Researcher: The starting design is a 67-residue minibinder against an RNA 2',3'-cyclic phosphodiesterase from the TACK group.

Target: MLRTFIAIEIEDPAVLKKLIEVKNYIAGVGAGIKPVEDENIHLTLRFLGEISQHSVEEVKRILTELKSIKRFNIRVKGVGAFPSITRPRVIWAGITEGAEELKRIRSIIDKAIVEHGLRDIKPDEHQFVPHITLARVKSSHLFAKLSTLISELQDEDFGVTPVTTIKLKRSILTPRGPIYHDLFNVTLA

Starting binder: MIFEEPDEYTYEEFASFIIEAFEDASDSLVNSLKDSLKSIGTTFTPEQLDEVFDEFYKLVEKEKKKQ

This is the structural model for those sequences.
Amino acid sequence: MLRTFIAIEIEDPAVLKKLIEVKNYIAGVGAGIKPVEDENIHLTLRFLGEISQHSVEEVKRILTELKSIKRFNIRVKGVGAFPSITRPRVIWAGITEGAEELKRIRSIIDKAIVEHGLRDIKPDEHQFVPHITLARVKSSHLFAKLSTLISELQDEDFGVTPVTTIKLKRSILTPRGPIYHDLFNVTLA
Amino acid sequence: MIFEEPDEYTYEEFASFIIEAFEDASDSLVNSLKDSLKSIGTTFTPEQLDEVFDEFYKLVEKEKKKQ
Repeated sequence: MLRTFIAIEIEDPAVLKKLIEVKNYIAGVGAGIKPVEDENIHLTLRFLGEISQHSVEEVKRILTELKSIKRFNIRVKGVGAFPSITRPRVIWAGITEGAEELKRIRSIIDKAIVEHGLRDIKPDEHQFVPHITLARVKSSHLFAKLSTLISELQDEDFGVTPVTTIKLKRSILTPRGPIYHDLFNVTLA
Repeated sequence: MIFEEPDEYTYEEFASFIIEAFEDASDSLVNSLKDSLKSIGTTFTPEQLDEVFDEFYKLVEKEKKKQ
């Protein structure tokens, strides 16, 4: 069983640099904030969970079908939080331009998972919202200060980055956080 | 736009927040929490989310120390 997810990485160096800078600014609020490691910053298209080797191979086939999709750009803009800005447990950068293209790709992947009969991949219980996680918050005592900071960053523009490559990644849980390995990638048209 | 928190969250919303917030928790531990939440109710207040997140963080940290 491999713990896996389908993702894109941030291809434009200037966009990635600014994501790292804003992430570090947020993390400076206090020790109860766990920033995403710089090398782990990504946009998840679909978390798959722990799946069999057979399902890994079928997911690679599903991703190969995406080769005909035309490359596109996304604009990374705005900082938000889940569940909400007032209770920021997950602090993220948002997607404006290109969000619909990401949702279309996610829909194709989800449909193909069902069509391939991959029973070890559970249906998602929630709607897909494209986002790039910057940090996670361990304790509610920081919420008031974070809420103010996130509000100030709601219109932060990180810039435009191309989406050319979709990856299947493995997540290995360690005491210090997850380590990611690339299992497969596909390049868009 | 004024951000406003809803009076209650659905189970589906809460489950998604748990998945997003606890990337370093095992799938077994996350699934156990989700099953417990299903048995309790269909909606949850923001205060219930805070309590569950704070308690679940303790369980995740305990699991990490056993590794």

How does it sit?

Modeller: All the structures and outcomes here are computed, not measured. The binder's first helix lies against target Phe82, Pro83, Glu125 and His126, and the following loop reaches target Arg3 and Arg136. Its third helix runs past target Arg87, Arg89 and Lys138.

Researcher: With that as the baseline, how does E5K affect affinity?

Modeller: Predicted affinity decreases. Binder Glu5, in the opening loop, hydrogen-bonds to target Ser84 and Thr86 and forms a salt bridge with Arg87. Lysine only rests against Thr86, and its positive charge probably suits the nearby arginine poorly.

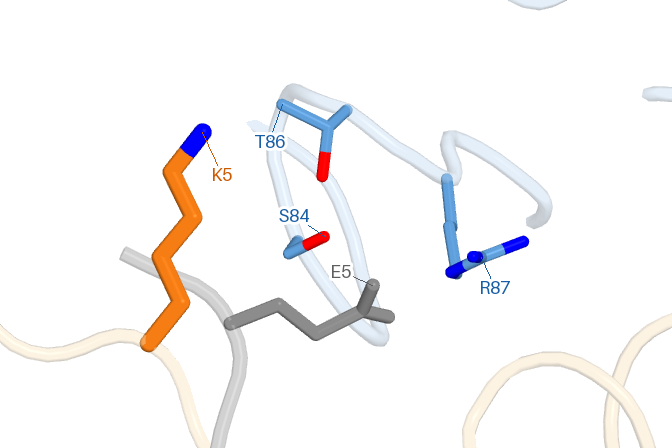
E5K beside target Ser84, Thr86 and Arg87, with the old side chain gray, the new one orange and target residues blue. These views use one predicted model apiece and draw its polar contacts as dashes; the text counts only contacts that most of the models share.

Researcher: Does S16F improve recognition of the target?

Modeller: Yes, predicted recognition improves, and this candidate becomes the baseline. In the first helix, binder Ser16 touches only target His126, while phenylalanine also reaches Phe82. The larger ring plausibly buries more of this aromatic surface.

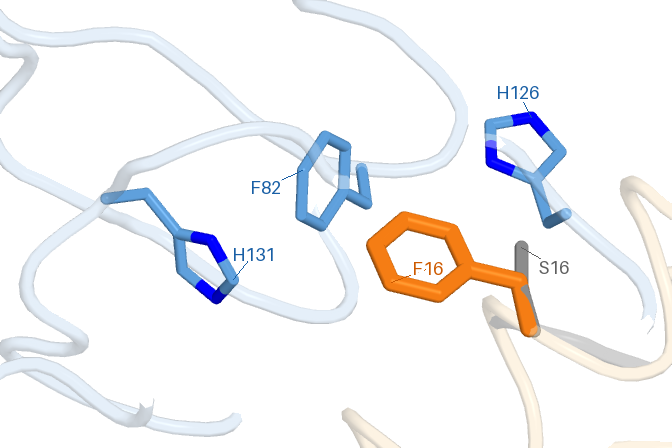
S16F with target Phe82, His126 and His131.

Researcher: Does binding drop with E23L+P46I?

Modeller: Yes, predicted binding drops sharply. In the binder's loop, Leu23 meets target Phe47 but gives up the Arg136 salt bridge, Tyr180 hydrogen bond and Pro178 contact. Binder Ile46, in the third helix, touches target Arg87 as proline does. The lost polar bonds are the likelier cause, though neither replacement is isolated.

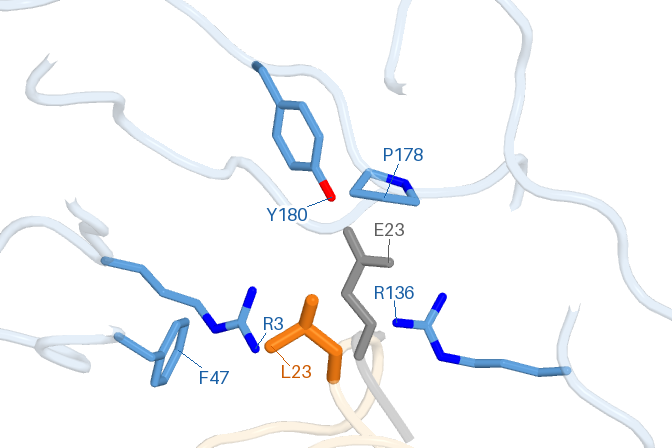
E23L with target Arg3, Phe47, Arg136, Pro178 and Tyr180.

Researcher: What does I2F do to affinity?

Modeller: It has no discernible predicted effect. Neither side chain makes lasting contact with the target from the binder's opening loop, and Ile2 stays.

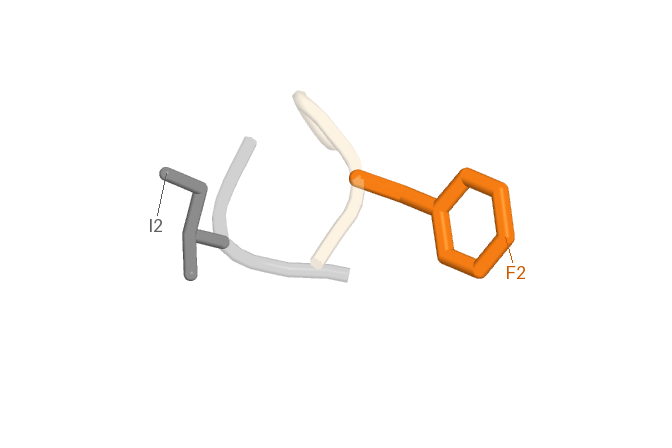
I2F, with the old binder overlaid on the new pose and no target residue near enough to draw.

Researcher: Does E23D+E51K improve recognition?

Modeller: Yes, modelled recognition improves, and both replacements join the baseline. The shorter binder Asp23 keeps the salt bridge to target Arg136 and the Pro178 contact, but loses hydrogen bonds to Arg3 and Tyr180. Binder position 51, in the third helix, has no stable target contact either way. The contacts don't explain the gain.

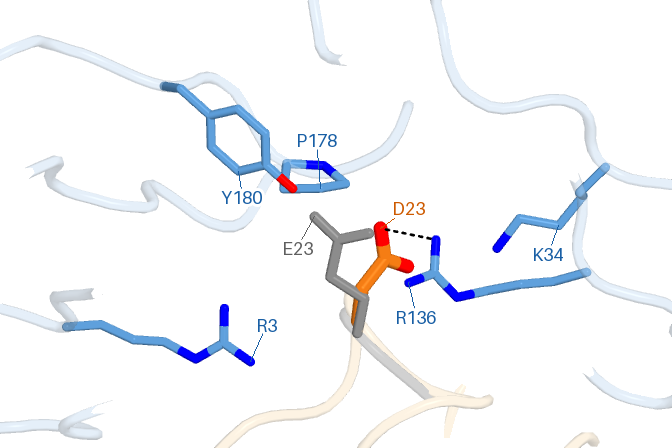
E23D with target Arg3, Lys34, Arg136, Pro178 and Tyr180.

Researcher: Does binding fall with E12K?

Modeller: No, it holds steady in the prediction, and the baseline keeps Glu12. Either side chain lies against target Glu125 from the binder's first helix, and the reversed charge creates no salt bridge.

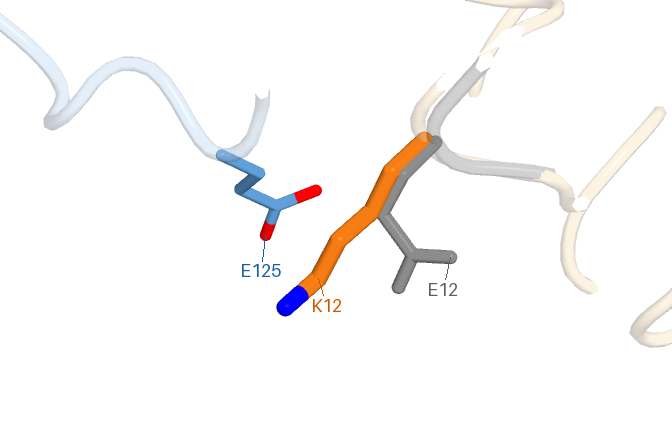
E12K beside target Glu125.

Researcher: How does E12K+F17V affect affinity?

Modeller: Computed affinity decreases. Binder Lys12 still touches target Glu125 and is neutral alone, which points to F17V. In the first helix, binder Phe17 covers target Phe82 and Pro83, whereas valine here reaches only Pro83. Binder Asp54 also loses its salt bridge to target Arg89.

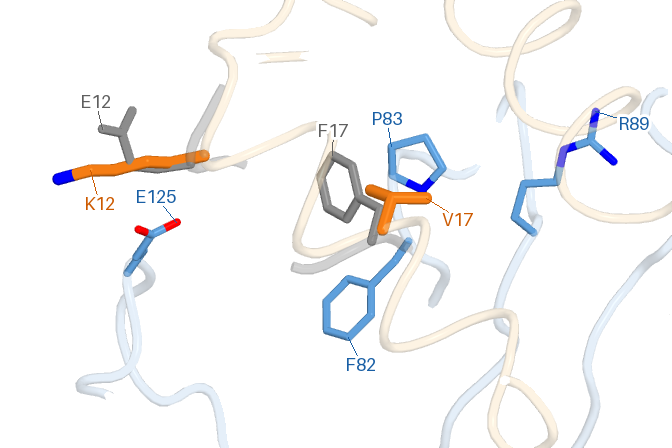
E12K+F17V with target Phe82, Pro83, Arg89 and Glu125.

Researcher: Is recognition better with E12F+A25M?

Modeller: No, predicted recognition is far worse. Binder Phe12 still meets target Glu125. In the loop, binder Ala25 makes a backbone hydrogen bond to target Arg3, but methionine only grazes Arg3 and Leu173. Binder Asp23 also leaves target Pro178. Extra bulk may unsettle the loop, though either replacement could contribute.

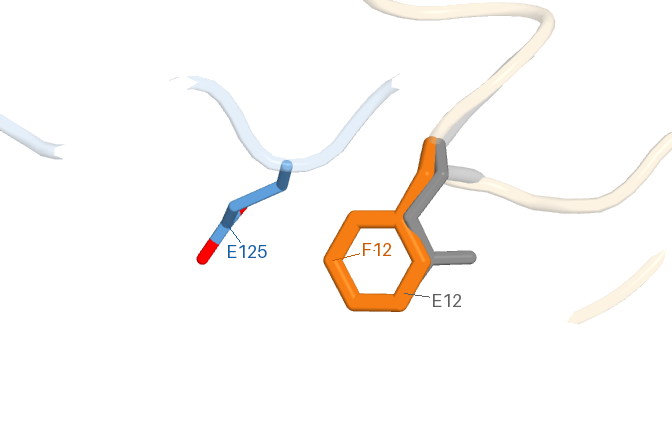
E12F beside target Glu125.

Researcher: Does D23M+S26V reduce binding?

Modeller: Yes, predicted binding falls steeply. Methionine removes the binder charge that pairs with target Arg136, and valine replaces a loop serine that just brushes target Leu173. This candidate cannot be placed reliably on the target, so its new contacts are unknown.

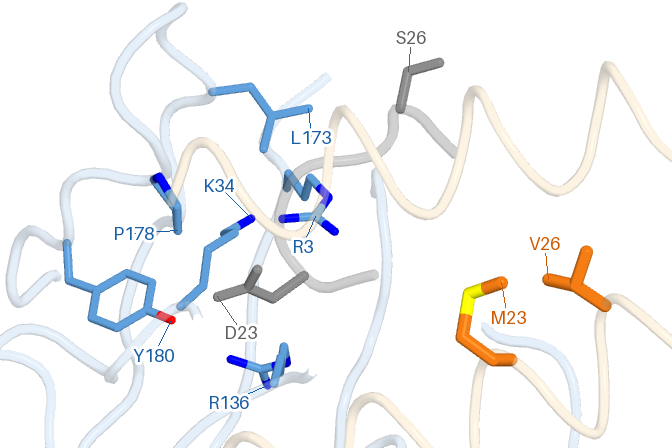
D23M+S26V overlaid on the earlier design's pose, with target Arg3, Arg136, Leu173 and Pro178.

Researcher: What is the effect of Y9V+P46L on affinity?

Modeller: Predicted affinity is about the same, so the baseline stands. Valine loses the contact that binder Tyr9 makes with target Pro83 from the opening loop, while binder Leu46 still meets target Arg87. The tyrosine contact seems dispensable in this pairing.

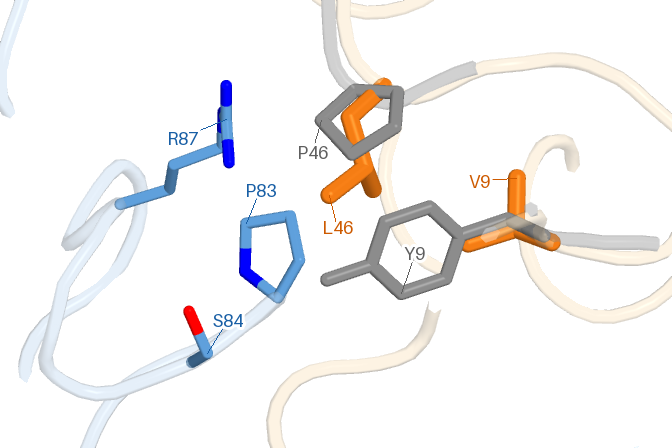
Y9V+P46L with target Pro83, Ser84 and Arg87.

Researcher: Does E5D+E13R give better recognition?

Modeller: No, modelled recognition worsens. Binder Asp5 keeps its bonds to target Ser84 and Arg87 and adds one to Thr86. Binder position 13, in the first helix, has no consistent target contact before or after. Binder Asp50 loses a salt bridge to target Arg89, but that also happens with the neutral Y9V+P46L, so the cause is unclear.

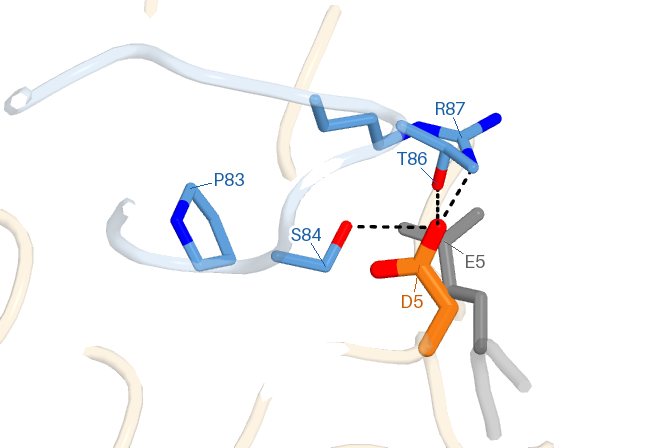
E5D with target Pro83, Ser84, Thr86 and Arg87.

Researcher: Take E12L+A25V. Does binding drop?

Modeller: Yes, a large drop is predicted. Binder Leu12 stays against target Glu125, while Val25 loses the backbone hydrogen bond to target Arg3. That echoes A25M and suggests the loop needs a small residue, although both candidates also make binder position 12 hydrophobic.

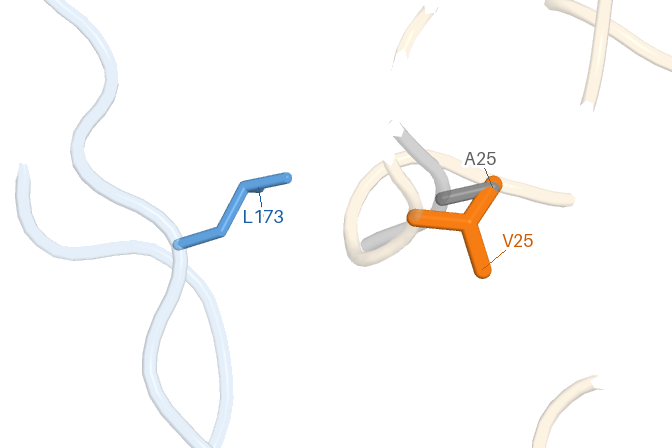
A25V beside target Leu173.

Researcher: How does affinity respond to D23F+S28E?

Modeller: Predicted affinity decreases. Binder Phe23 settles against target Phe5, His42 and Phe47, with a backbone hydrogen bond to Arg3. Binder Asp24 leaves target Lys34 and takes over the Arg136 salt bridge, which may cushion the loss. Binder position 28, in the second helix, has no lasting target contact either way, and its share is unresolved.

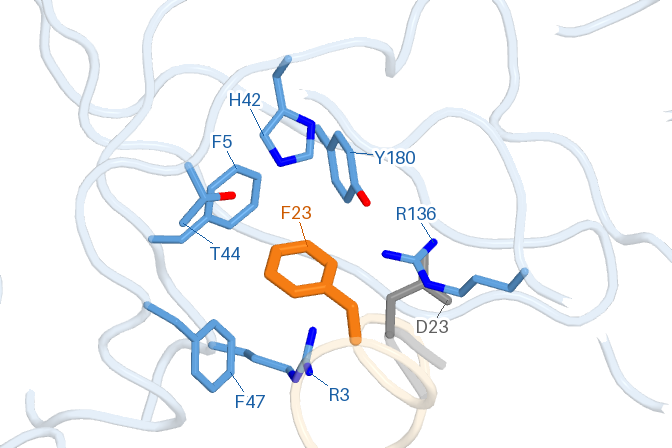
D23F with target Arg3, Phe5, His42, Phe47 and Arg136.

Researcher: Does F17W improve recognition?

Modeller: No, computed recognition worsens. Tryptophan still covers target Phe82 and Pro83, but binder Tyr9 loses target Pro83 and binder Asp50 loses target Arg89. The neutral Y9V+P46L shares both losses, so the bigger ring may simply fit less well.

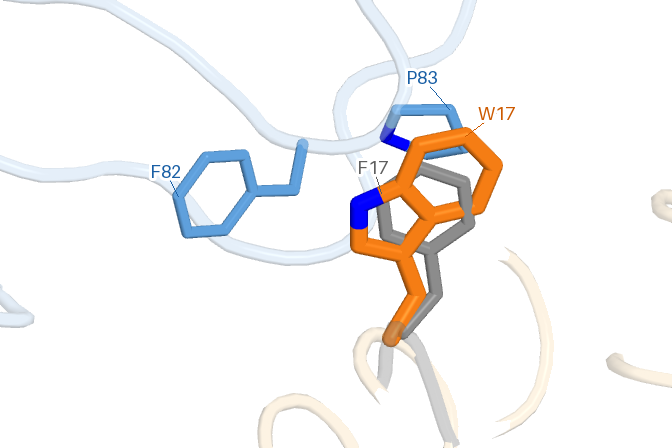
F17W with target Phe82 and Pro83.

Researcher: Does M1T weaken binding?

Modeller: No, predicted binding holds steady, and Met1 stays. At the binder's tip, methionine only skims target Gln154 and threonine finds no regular partner, so little appears to be at stake.

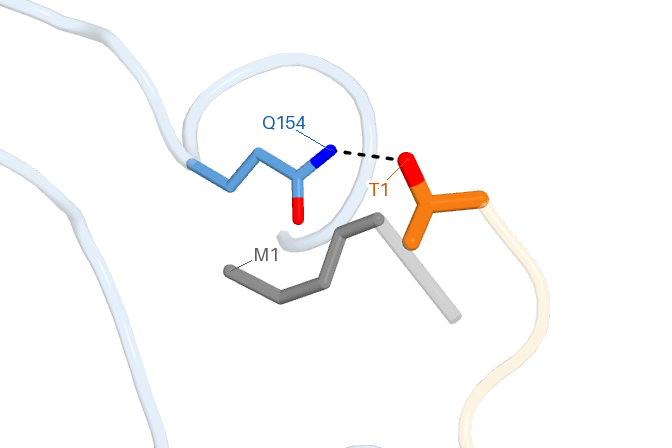
M1T near target Gln154, with the old binder overlaid on the new pose.

Researcher: What does F16I+F53Y do to affinity?

Modeller: Modelled affinity decreases. Binder Ile16 keeps target His126 but loses Phe82. In the third helix, binder Tyr53 stays against target Arg89 and adds a hydrogen bond to the Val137 backbone. Losing Phe82 is the likelier cause, since serine at binder position 16 also misses it, but the replacements aren't separated.

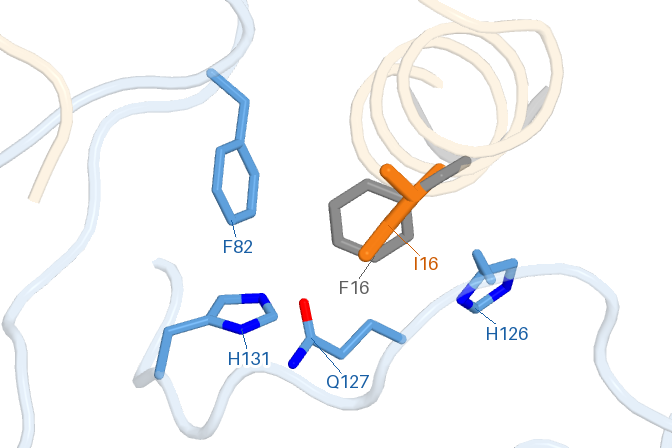
F16I with target Phe82, His126, Gln127 and His131.

Researcher: Does K64Y confer better recognition?

Modeller: No, predicted recognition worsens. Binder Lys64, late in the third helix, touches target Pro175 and sits near the like-charged target Lys34. Tyrosine keeps the contact and removes the charge, so the contacts leave the decline unexplained.

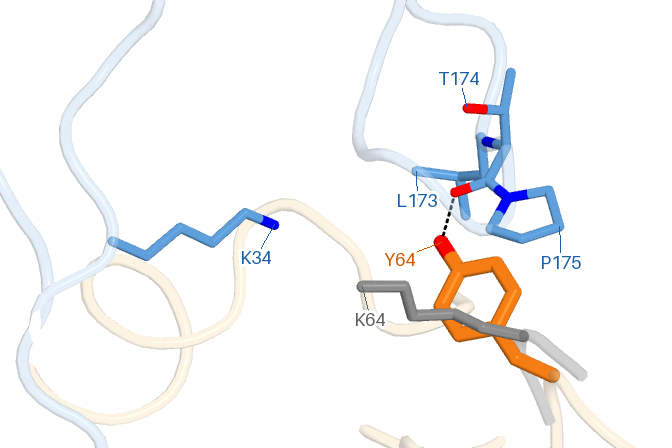
K64Y with target Lys34, Leu173, Thr174 and Pro175.

Researcher: Does binding drop with F17V+E20A?

Modeller: No, it is predicted to hold steady, leaving the baseline unchanged. In the first helix, binder Ala20 gives up glutamate's contact with target Phe82 and hydrogen bond to His131, but keeps the backbone bond to Arg136. Binder Val17 now reaches target Phe82, Pro83 and Arg89. The smaller neighbour may let valine settle closer than in E12K+F17V.

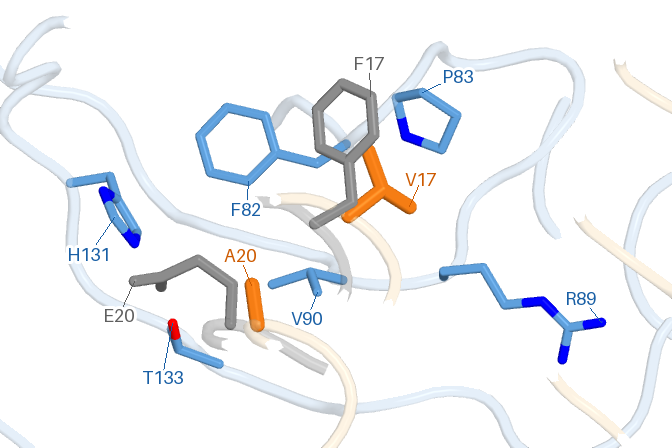
F17V+E20A with target Phe82, Pro83, Arg89 and His131.

Researcher: Which design is best overall?

Modeller: The one carrying S16F+E23D+E51K. It is predicted to bind better than the start, with a confidently modelled interface.

Final binder: MIFEEPDEYTYEEFAFFIIEAFDDASDSLVNSLKDSLKSIGTTFTPEQLDKVFDEFYKLVEKEKKKQ

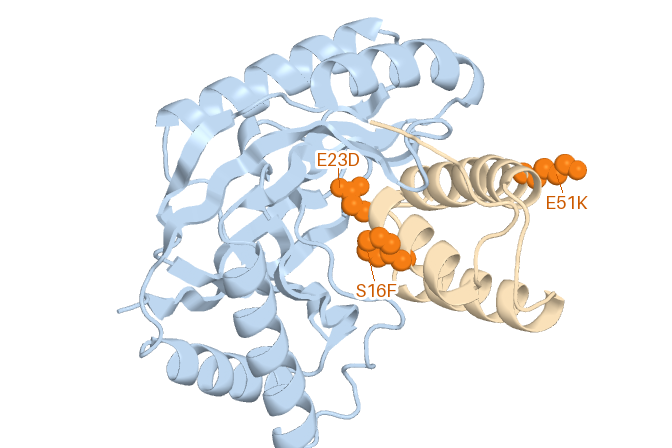
The final complex, with the target pale blue, the binder pale orange and the side chains changed by S16F+E23D+E51K as orange spheres.

Researcher: What does this target want from a binder?

Modeller: The predictions favor an aromatic centre flanked by acids. Binder Phe16 and Phe17 cover target Phe82, Pro83 and His126, with the clearest gain coming from Phe16. Around them, binder Glu5, Asp50 and Asp54 pair with the target's Arg87 and Arg89 patch, and binder Asp23 pairs with target Arg136. A small binder Ala25 bonds through the backbone to target Arg3, although the evidence at positions 23 and 25 comes only from paired replacements.

They disfavor lysine at binder position 5, tryptophan at 17 and tyrosine at 64, and probably isoleucine at 16, hydrophobic residues at 23 and bulk at 25. Valine at 17 is tolerated alongside Ala20 but not in the candidate that keeps Glu20.